The starting design was an 85-residue minibinder that lay against a TerB family tellurite resistance protein from Bacteroidales, mainly along its third helix. All structures and binding outcomes described here came from computation, not experiment.

Target sequence: MNLDLSYKEKIAILYAIKCMMAADGTVVSQEMDLLNKICSMMHVGQNEFNQALEMQNETAVHILKDMSQDKRNLLAYFLQDMARVDGHIDDRERMYFLKLNEALKFTNLHNI

Starting binder: MSEEFKKLVKNLQKSAEEALAKLSDPLTEEIIQQFEDILENGIKQLKKAGGDDEEAQNVVWVLQFILTIQKKKLKKRKEEEKKAQ

Predicted structure:
């Protein structure tokens, strides 16, 4: 991963993933595997996980908006993978993703 | 030893998956406690096998993350039920 995510950016990304996972009500095994891979790529540990659980939505959105376009697109890639991991996008996950896209203006979503 | 440790990590993931699939709808305190017990037992087994491996720690943290999300969902649902009364 070549994007040099800051500590706070990693936490905000985990926060967004948390919100996606919370939207559909069910966690599948493939989501656990994908989250493990994402966290390994970002080199996150217990501190980042705990802070993502406590972060306020407004703080997270602010951090995400300040990220470069490439970093915001990386987030979109992670969220799309999480939402599609079982071959189907839940309506609650889709609505969360669309709301986040309005705030962050992803440029890599032509096929959602 | 390394293979035994990897097998324990896989077994923990599988046990967590089965608990979530079997018991996640409806979400109850009992389901959350069963998931938490699985995680606690898995952590103990990993420690006995010499487990400070980063890959195993990531699995534990991800499962703790999921557990905390489920606890918050249950608390929020109970608060909404109170307001509707």
């Amino acid at each position: 991963m070549n994007l040099d995510l800051s500590y706070k950016e990693k936490i905000a990304i985990l926060y967004a993933i948390k919100c996606m996972m919370a939207a559909d009500g069910t966690v599948v095994s493939q989501e656990m595997d994908l989250l493990n891979k994402i966290c390994s790529m970002m080199h996150v540990g217990q501190n980042e996980f705990n802070q993502a659980l406590e972060m306020q939505n407004e703080t997270a959105v602010h951090i995400l908006k300040d990220m470069s376009q490439d970093k915001r697109n990386l987030l979109a890639y992670f969220l799309q993978d999480m939402a599609r991991v079982d071959g189907h996008i839940d309506d609650r996950e889709r609505m969360y993703f669309l709301k986040l896209n309005e705030a962050l203006k992803f440029t890599n979503l032509h096929n959602i | 030893m390394s293979e035994e440790f990897k097998k324990l990590v896989k077994n923990l993931q599988k046990s967590a998956e089965e608990a979530l699939a079997k018991l996640s709808d409806p979400l109850t305190e009992e389901i959350i406690q069963q998931f938490e017990d699985i995680l606690e037992n898995g952590i103990k087994q990993l420690k006995k096998a010499g487990g400070d491996d980063e890959e195993a720690q990531n699995v534990v943290w991800v499962l703790q993350f999921i557990l905390t999300i489920q606890k918050k969902k249950l608390k929020k649902r109970k608060e909404e039920e109170k307001k509707a009364q």

On that helix, Trp61, Val62 and Phe65 gathered around target Phe49, Leu63 and Ile66 rested on target Met32, and Ile69 met target Lys18, Met21 and Ala22. From the binder's first helix, Glu17 and Leu20 also reached Met32. Each mutant was built on the working design, the best so far, and compared with it.

For Leu63Phe/Phe65Tyr/Ile69Phe, the model expected binding to fall sharply. No reliable pose emerged, and the mutant was dropped. All three replacements enlarged side chains already touching the target, so crowding was a plausible cause.

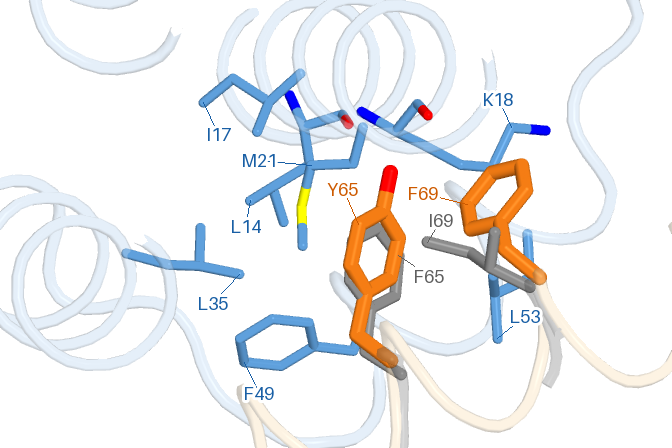
Phe65Tyr and Ile69Phe overlaid on the earlier pose near target Lys18, Met21 and Phe49, with old side chains gray, new ones orange and target residues blue. Throughout, dashed lines are the polar contacts of just the one model drawn; the text counts only contacts that most of the models share.

The Asn58Gln/Glu79Ala mutant probably bound more strongly, by the model's estimate, and became the working design. Asn58 had only grazed the target, whereas glutamine, one methylene longer, hydrogen-bonded to the backbone of target Asn36. Position 79 made no lasting contact, so that added reach seemed the likelier explanation.

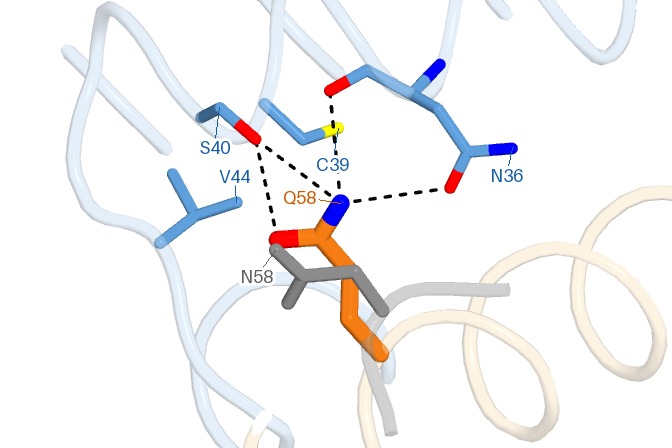
Asn58Gln beside target Asn36, Cys39, Ser40 and Val44.

Once Leu23Met/Trp61Lys was made, the binder was predicted to grip more loosely than the working design, and its placement was uncertain. Leu23 had been peripheral, but Trp61 had covered target Gly45, Gln46 and Phe49. A flexible, charged lysine was presumably a poor substitute for that broad ring.

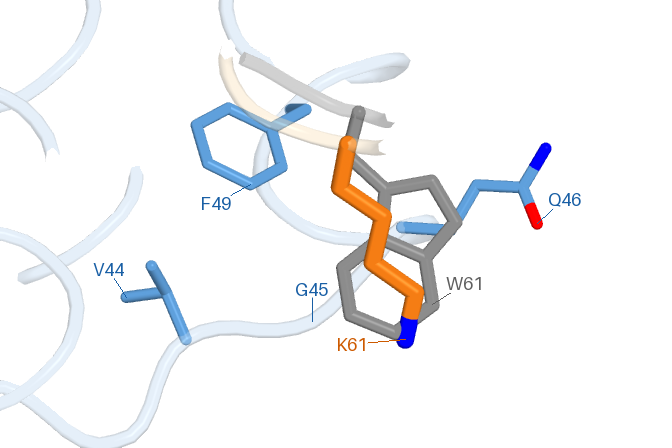
Trp61Lys beside target Gly45, Gln46 and Phe49.

For Ile66Val/Ile69Thr, predicted affinity fell. Ile66 had pressed against target Met32, which the shorter valine only brushed. Thr69 kept target Lys18 but lost Met21 and Ala22. Trimming both side chains together may have left this hydrophobic patch underfilled.

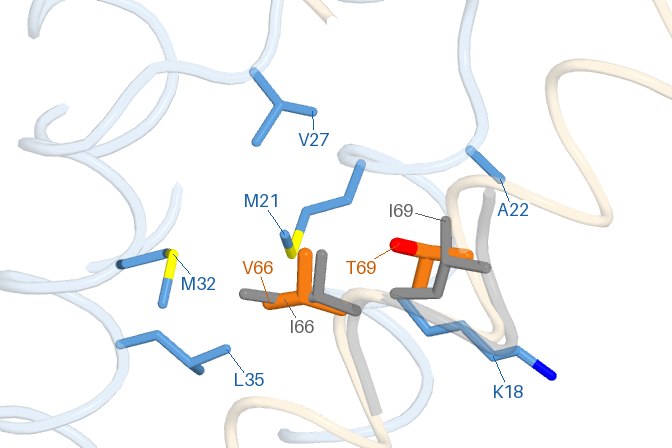
Ile66Val and Ile69Thr near target Lys18, Met21, Ala22 and Met32.

For Gln58His/Ile69Thr, the model expected binding to fall and offered no dependable pose. The stiffer histidine may have missed glutamine's hydrogen bond to target Asn36, though its effect could not be separated from the threonine's.

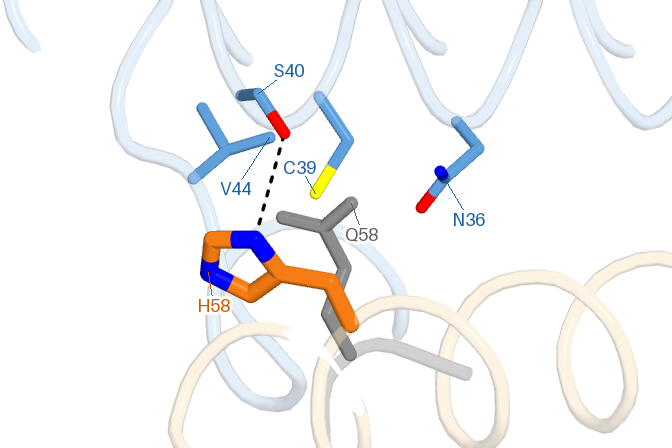
Gln58His beside target Asn36, Cys39 and Ser40.

The Glu17Asp/Phe65Met/Ile66Lys/Lys73Met mutant probably bound far less strongly, according to the model, which could not settle on a placement. Likely costs included removing the ring beside target Phe49, putting a charge against target Met32, and losing Lys73's hydrogen bonds to the target backbone.

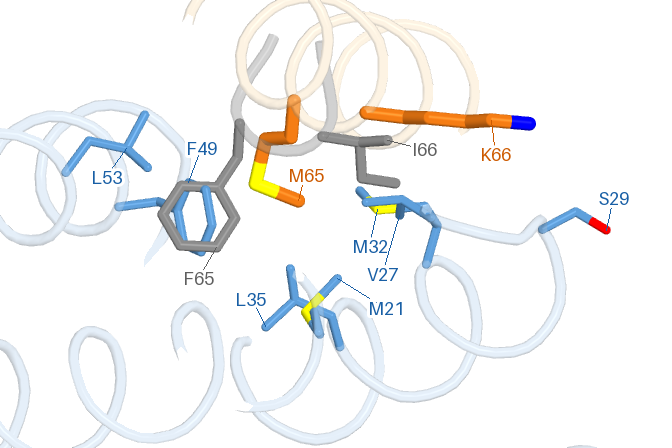
Phe65Met and Ile66Lys near target Met21, Met32, Leu35 and Phe49.

With Val59Phe/Gln70Leu in place, the binder was predicted to grip more tightly, and both replacements were kept. Val59 had lacked a steady partner, but phenylalanine reached target Met32, whose flexible thioether suits aromatic rings. Leu70 lay against target Val27 as glutamine had, perhaps offering a better nonpolar match.

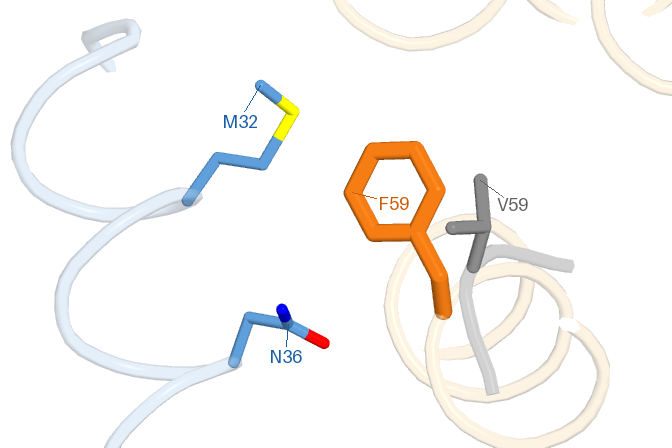
Val59Phe beside target Met32 and Asn36.

For Leu23Phe/Gln58Asn/Lys76Met, computed affinity fell steeply. In the working design, Gln58 had hydrogen-bonded to target Asn36 and Ser40 and leaned on Cys39, all of which the shorter asparagine gave up. Phe23 settled on target Val27 and Met76 skimmed target Ala22, apparently too little to compensate.

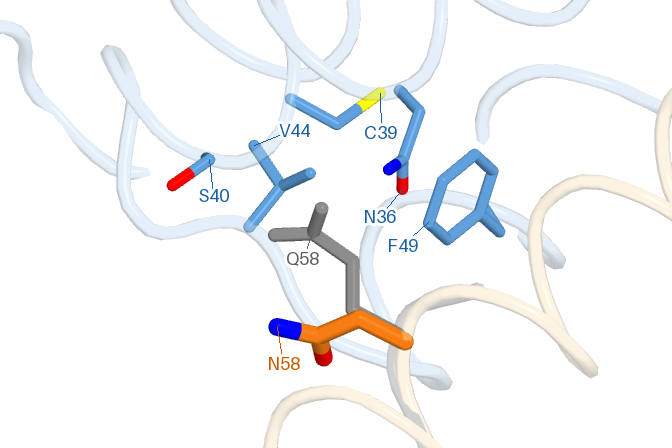
Gln58Asn near target Asn36, Cys39, Ser40 and Val44.

For Asn11Asp/Gln13Ala/Ile69Thr/Lys72Arg, the model expected binding to rise, and all four were carried forward. Lys72 had sat near the like charge of target Lys18; arginine instead formed a salt bridge with target Glu54 and a hydrogen bond to the backbone of target Leu53. Ala13 traded a hydrogen bond with target Asp33 for packing against Val28 and Ser29, while binder Glu17 escaped Asp33's negative charge. Asp11 had no steady partner. Thr69 here retained isoleucine's contacts, suggesting that threonine was tolerable despite appearing in two rejected mutants.

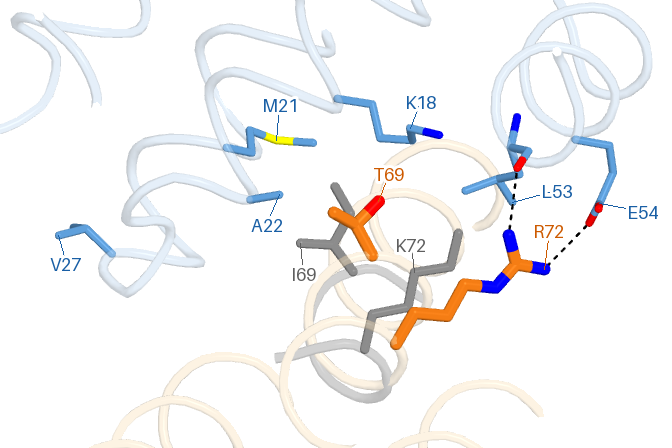
Ile69Thr and Lys72Arg near target Lys18, Met21, Leu53 and Glu54.

The Leu23Arg/Leu63Met mutant was predicted to bind less strongly. Arg23 did not engage the target, and Met63 rested on target Met32 as leucine had. On the first helix, Lys10 gained a salt bridge with target Asp33 while Val9 and Ala13 lost their packing, so the cost may have been indirect.

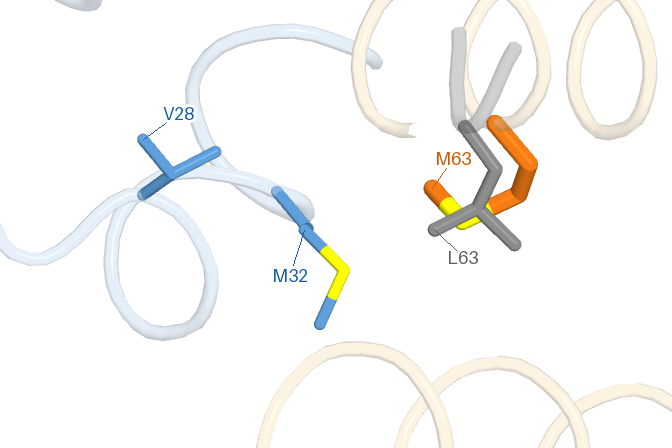
Leu63Met beside target Val28 and Met32.

Once Glu17Ser/Arg72Trp was made, the modelled grip loosened. Glu17 had hydrogen-bonded to the backbone of target Val28 and Ser29, which serine seemed too short to do. Trp72 found target Ala22 but surrendered arginine's bonds to target Leu53 and Glu54. Either polar loss could have mattered.

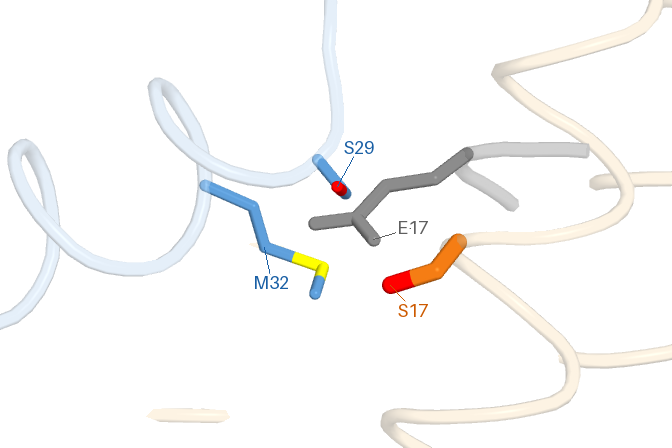
Glu17Ser near target Ser29 and Met32, with the old binder overlaid on the new pose.

For Leu23Arg/Lys78Leu/Glu81Gln, predicted affinity rose, making this the working design. None of these positions touched the target steadily before or after, so the contacts did not explain the gain.

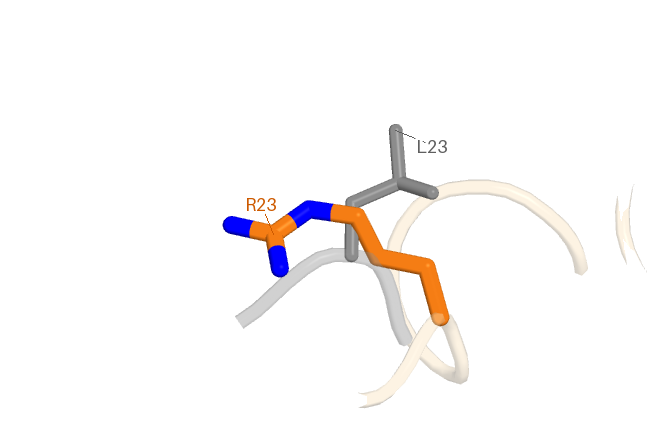
Leu23Arg, with no target residue near enough to be drawn.

For Gln58Leu/Thr69Trp/Lys73Ser, the model expected binding to drop a long way and found no trustworthy pose. Leucine could not supply glutamine's hydrogen bonds, tryptophan was perhaps too bulky beside target Lys18 and Met21, and serine may have fallen short of target Ala22.

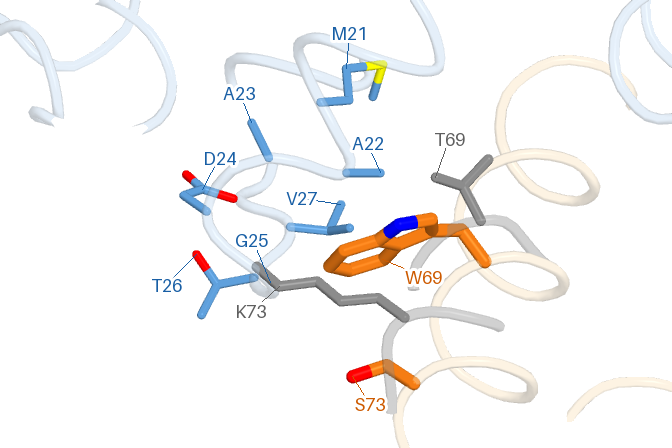
Thr69Trp and Lys73Ser near the target stretch from Met21 to Val27.

The Glu54Pro/Leu63Met mutant probably bound more strongly, by the calculation, and was adopted. Met63 now touched target Val28 as well as Met32, while binder position 54 stayed out of steady contact. Proline can suit the beginning of a helix and may have helped that way. Since Leu63Met had also appeared in a rejected mutant, it could not simply take the credit.

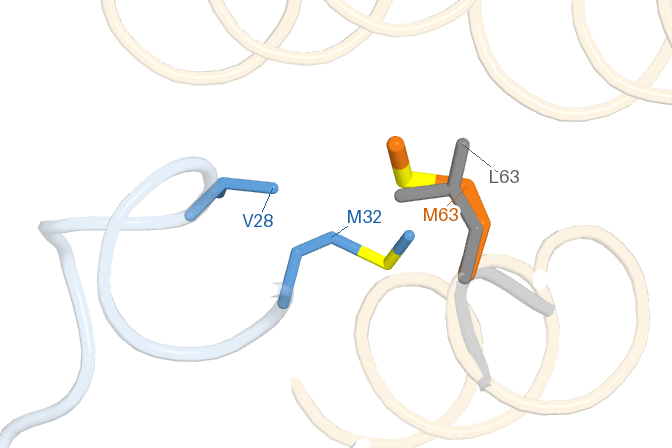
Leu63Met with target Val28 and Met32.

With Ile66Lys/Leu70Tyr, the binder was predicted to grip far more loosely. Yet Lys66 formed a salt bridge with target Glu31, and both new residues hydrogen-bonded to the backbone of target Thr26. Ile66's packing against target Val28 and Leu35 disappeared, as did Glu17's hold on Val28. Those losses, with the cost of stripping water from a lysine, plausibly outweighed the new bonds.

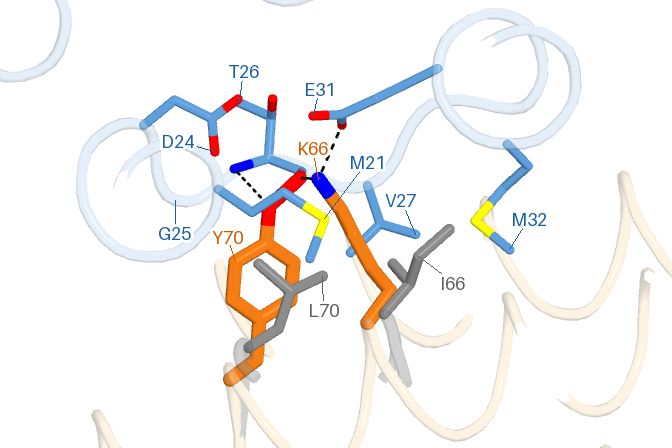
Ile66Lys and Leu70Tyr near target Met21, Thr26, Glu31 and Met32.

For Phe59Leu/Leu70Ile, computed affinity rose, and both replacements stayed. Leu59 preserved the contacts with target Met32 and Asn36, implying that no ring was needed there. Leu70 had by then only brushed target Met21 and Val28, whereas isoleucine nestled against target Ala23. Binder Val9 also regained contact with target Met32.

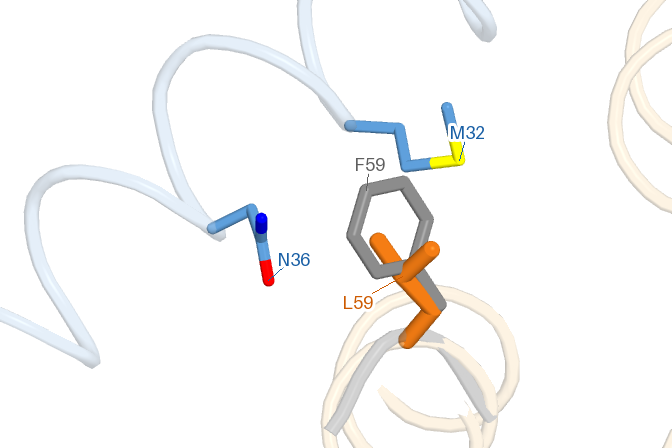
Phe59Leu beside target Met32 and Asn36.

For Leu20Arg/Thr69Met, the model expected binding to fall. Leu20 had rested on target Gly25; arginine added a salt bridge with target Glu31 and hydrogen bonds to the backbone of Ala22 and Ala23. Met69 kept threonine's partners. Farther along, however, binder Arg77 lost its salt bridge with target Asp90 and its packing against target Arg92, which may have outweighed the gains.

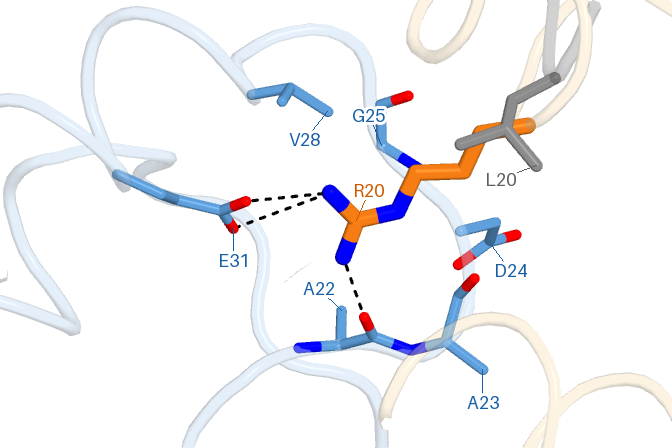
Leu20Arg near target Ala22, Ala23, Gly25 and Glu31.

The best design overall was therefore the one completed by Phe59Leu/Leu70Ile. It was predicted to bind far better than the starting design, with a confidently modelled interface.

Final binder: MSEEFKKLVKDLAKSAEEALAKRSDPLTEEIIQQFEDILENGIKQLKKAGGDDPEAQQLVWVMQFILTTIKRKLKKRLAEQKKAQ

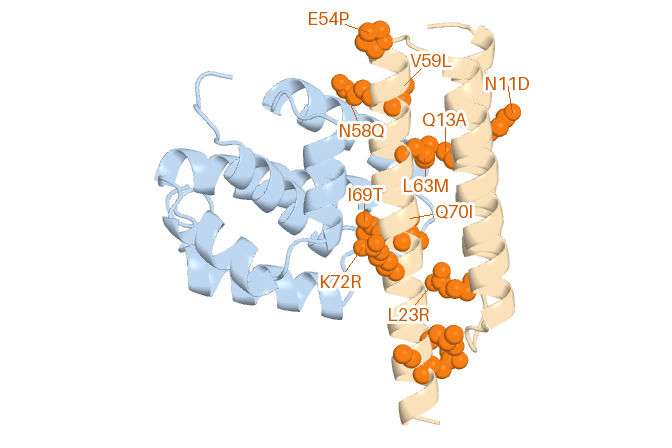
The final complex, with the target pale blue, the binder pale orange and side chains that differ from the start as orange spheres.

For this target, the predictions favored a hydrophobic face on the binder's third helix: aromatic Trp61 and Phe65 around target Phe49, and nonpolar side chains at 59, 62, 63 and 66 around target Met32. Beside that face, they favored isoleucine at 70 and a modest side chain, threonine or isoleucine, at 69. At the edges they favored polar residues long enough to reach their partners: Gln58 for target Asn36 and Ser40, Glu17 for the backbone of target Val28 and Ser29, and Arg72 for target Leu53 and Glu54. Binder Lys73, Arg77 and Glu80 added salt bridges with target Glu93, Asp90 and Arg92, respectively.

Because replacements came in groups, these preferences remained inferences. The predictions argued against lysine at 61 or 66, large rings at 69, and giving up the polar side chains at 17, 58 or 72. They also disfavored new salt bridges that came at the expense of existing packing.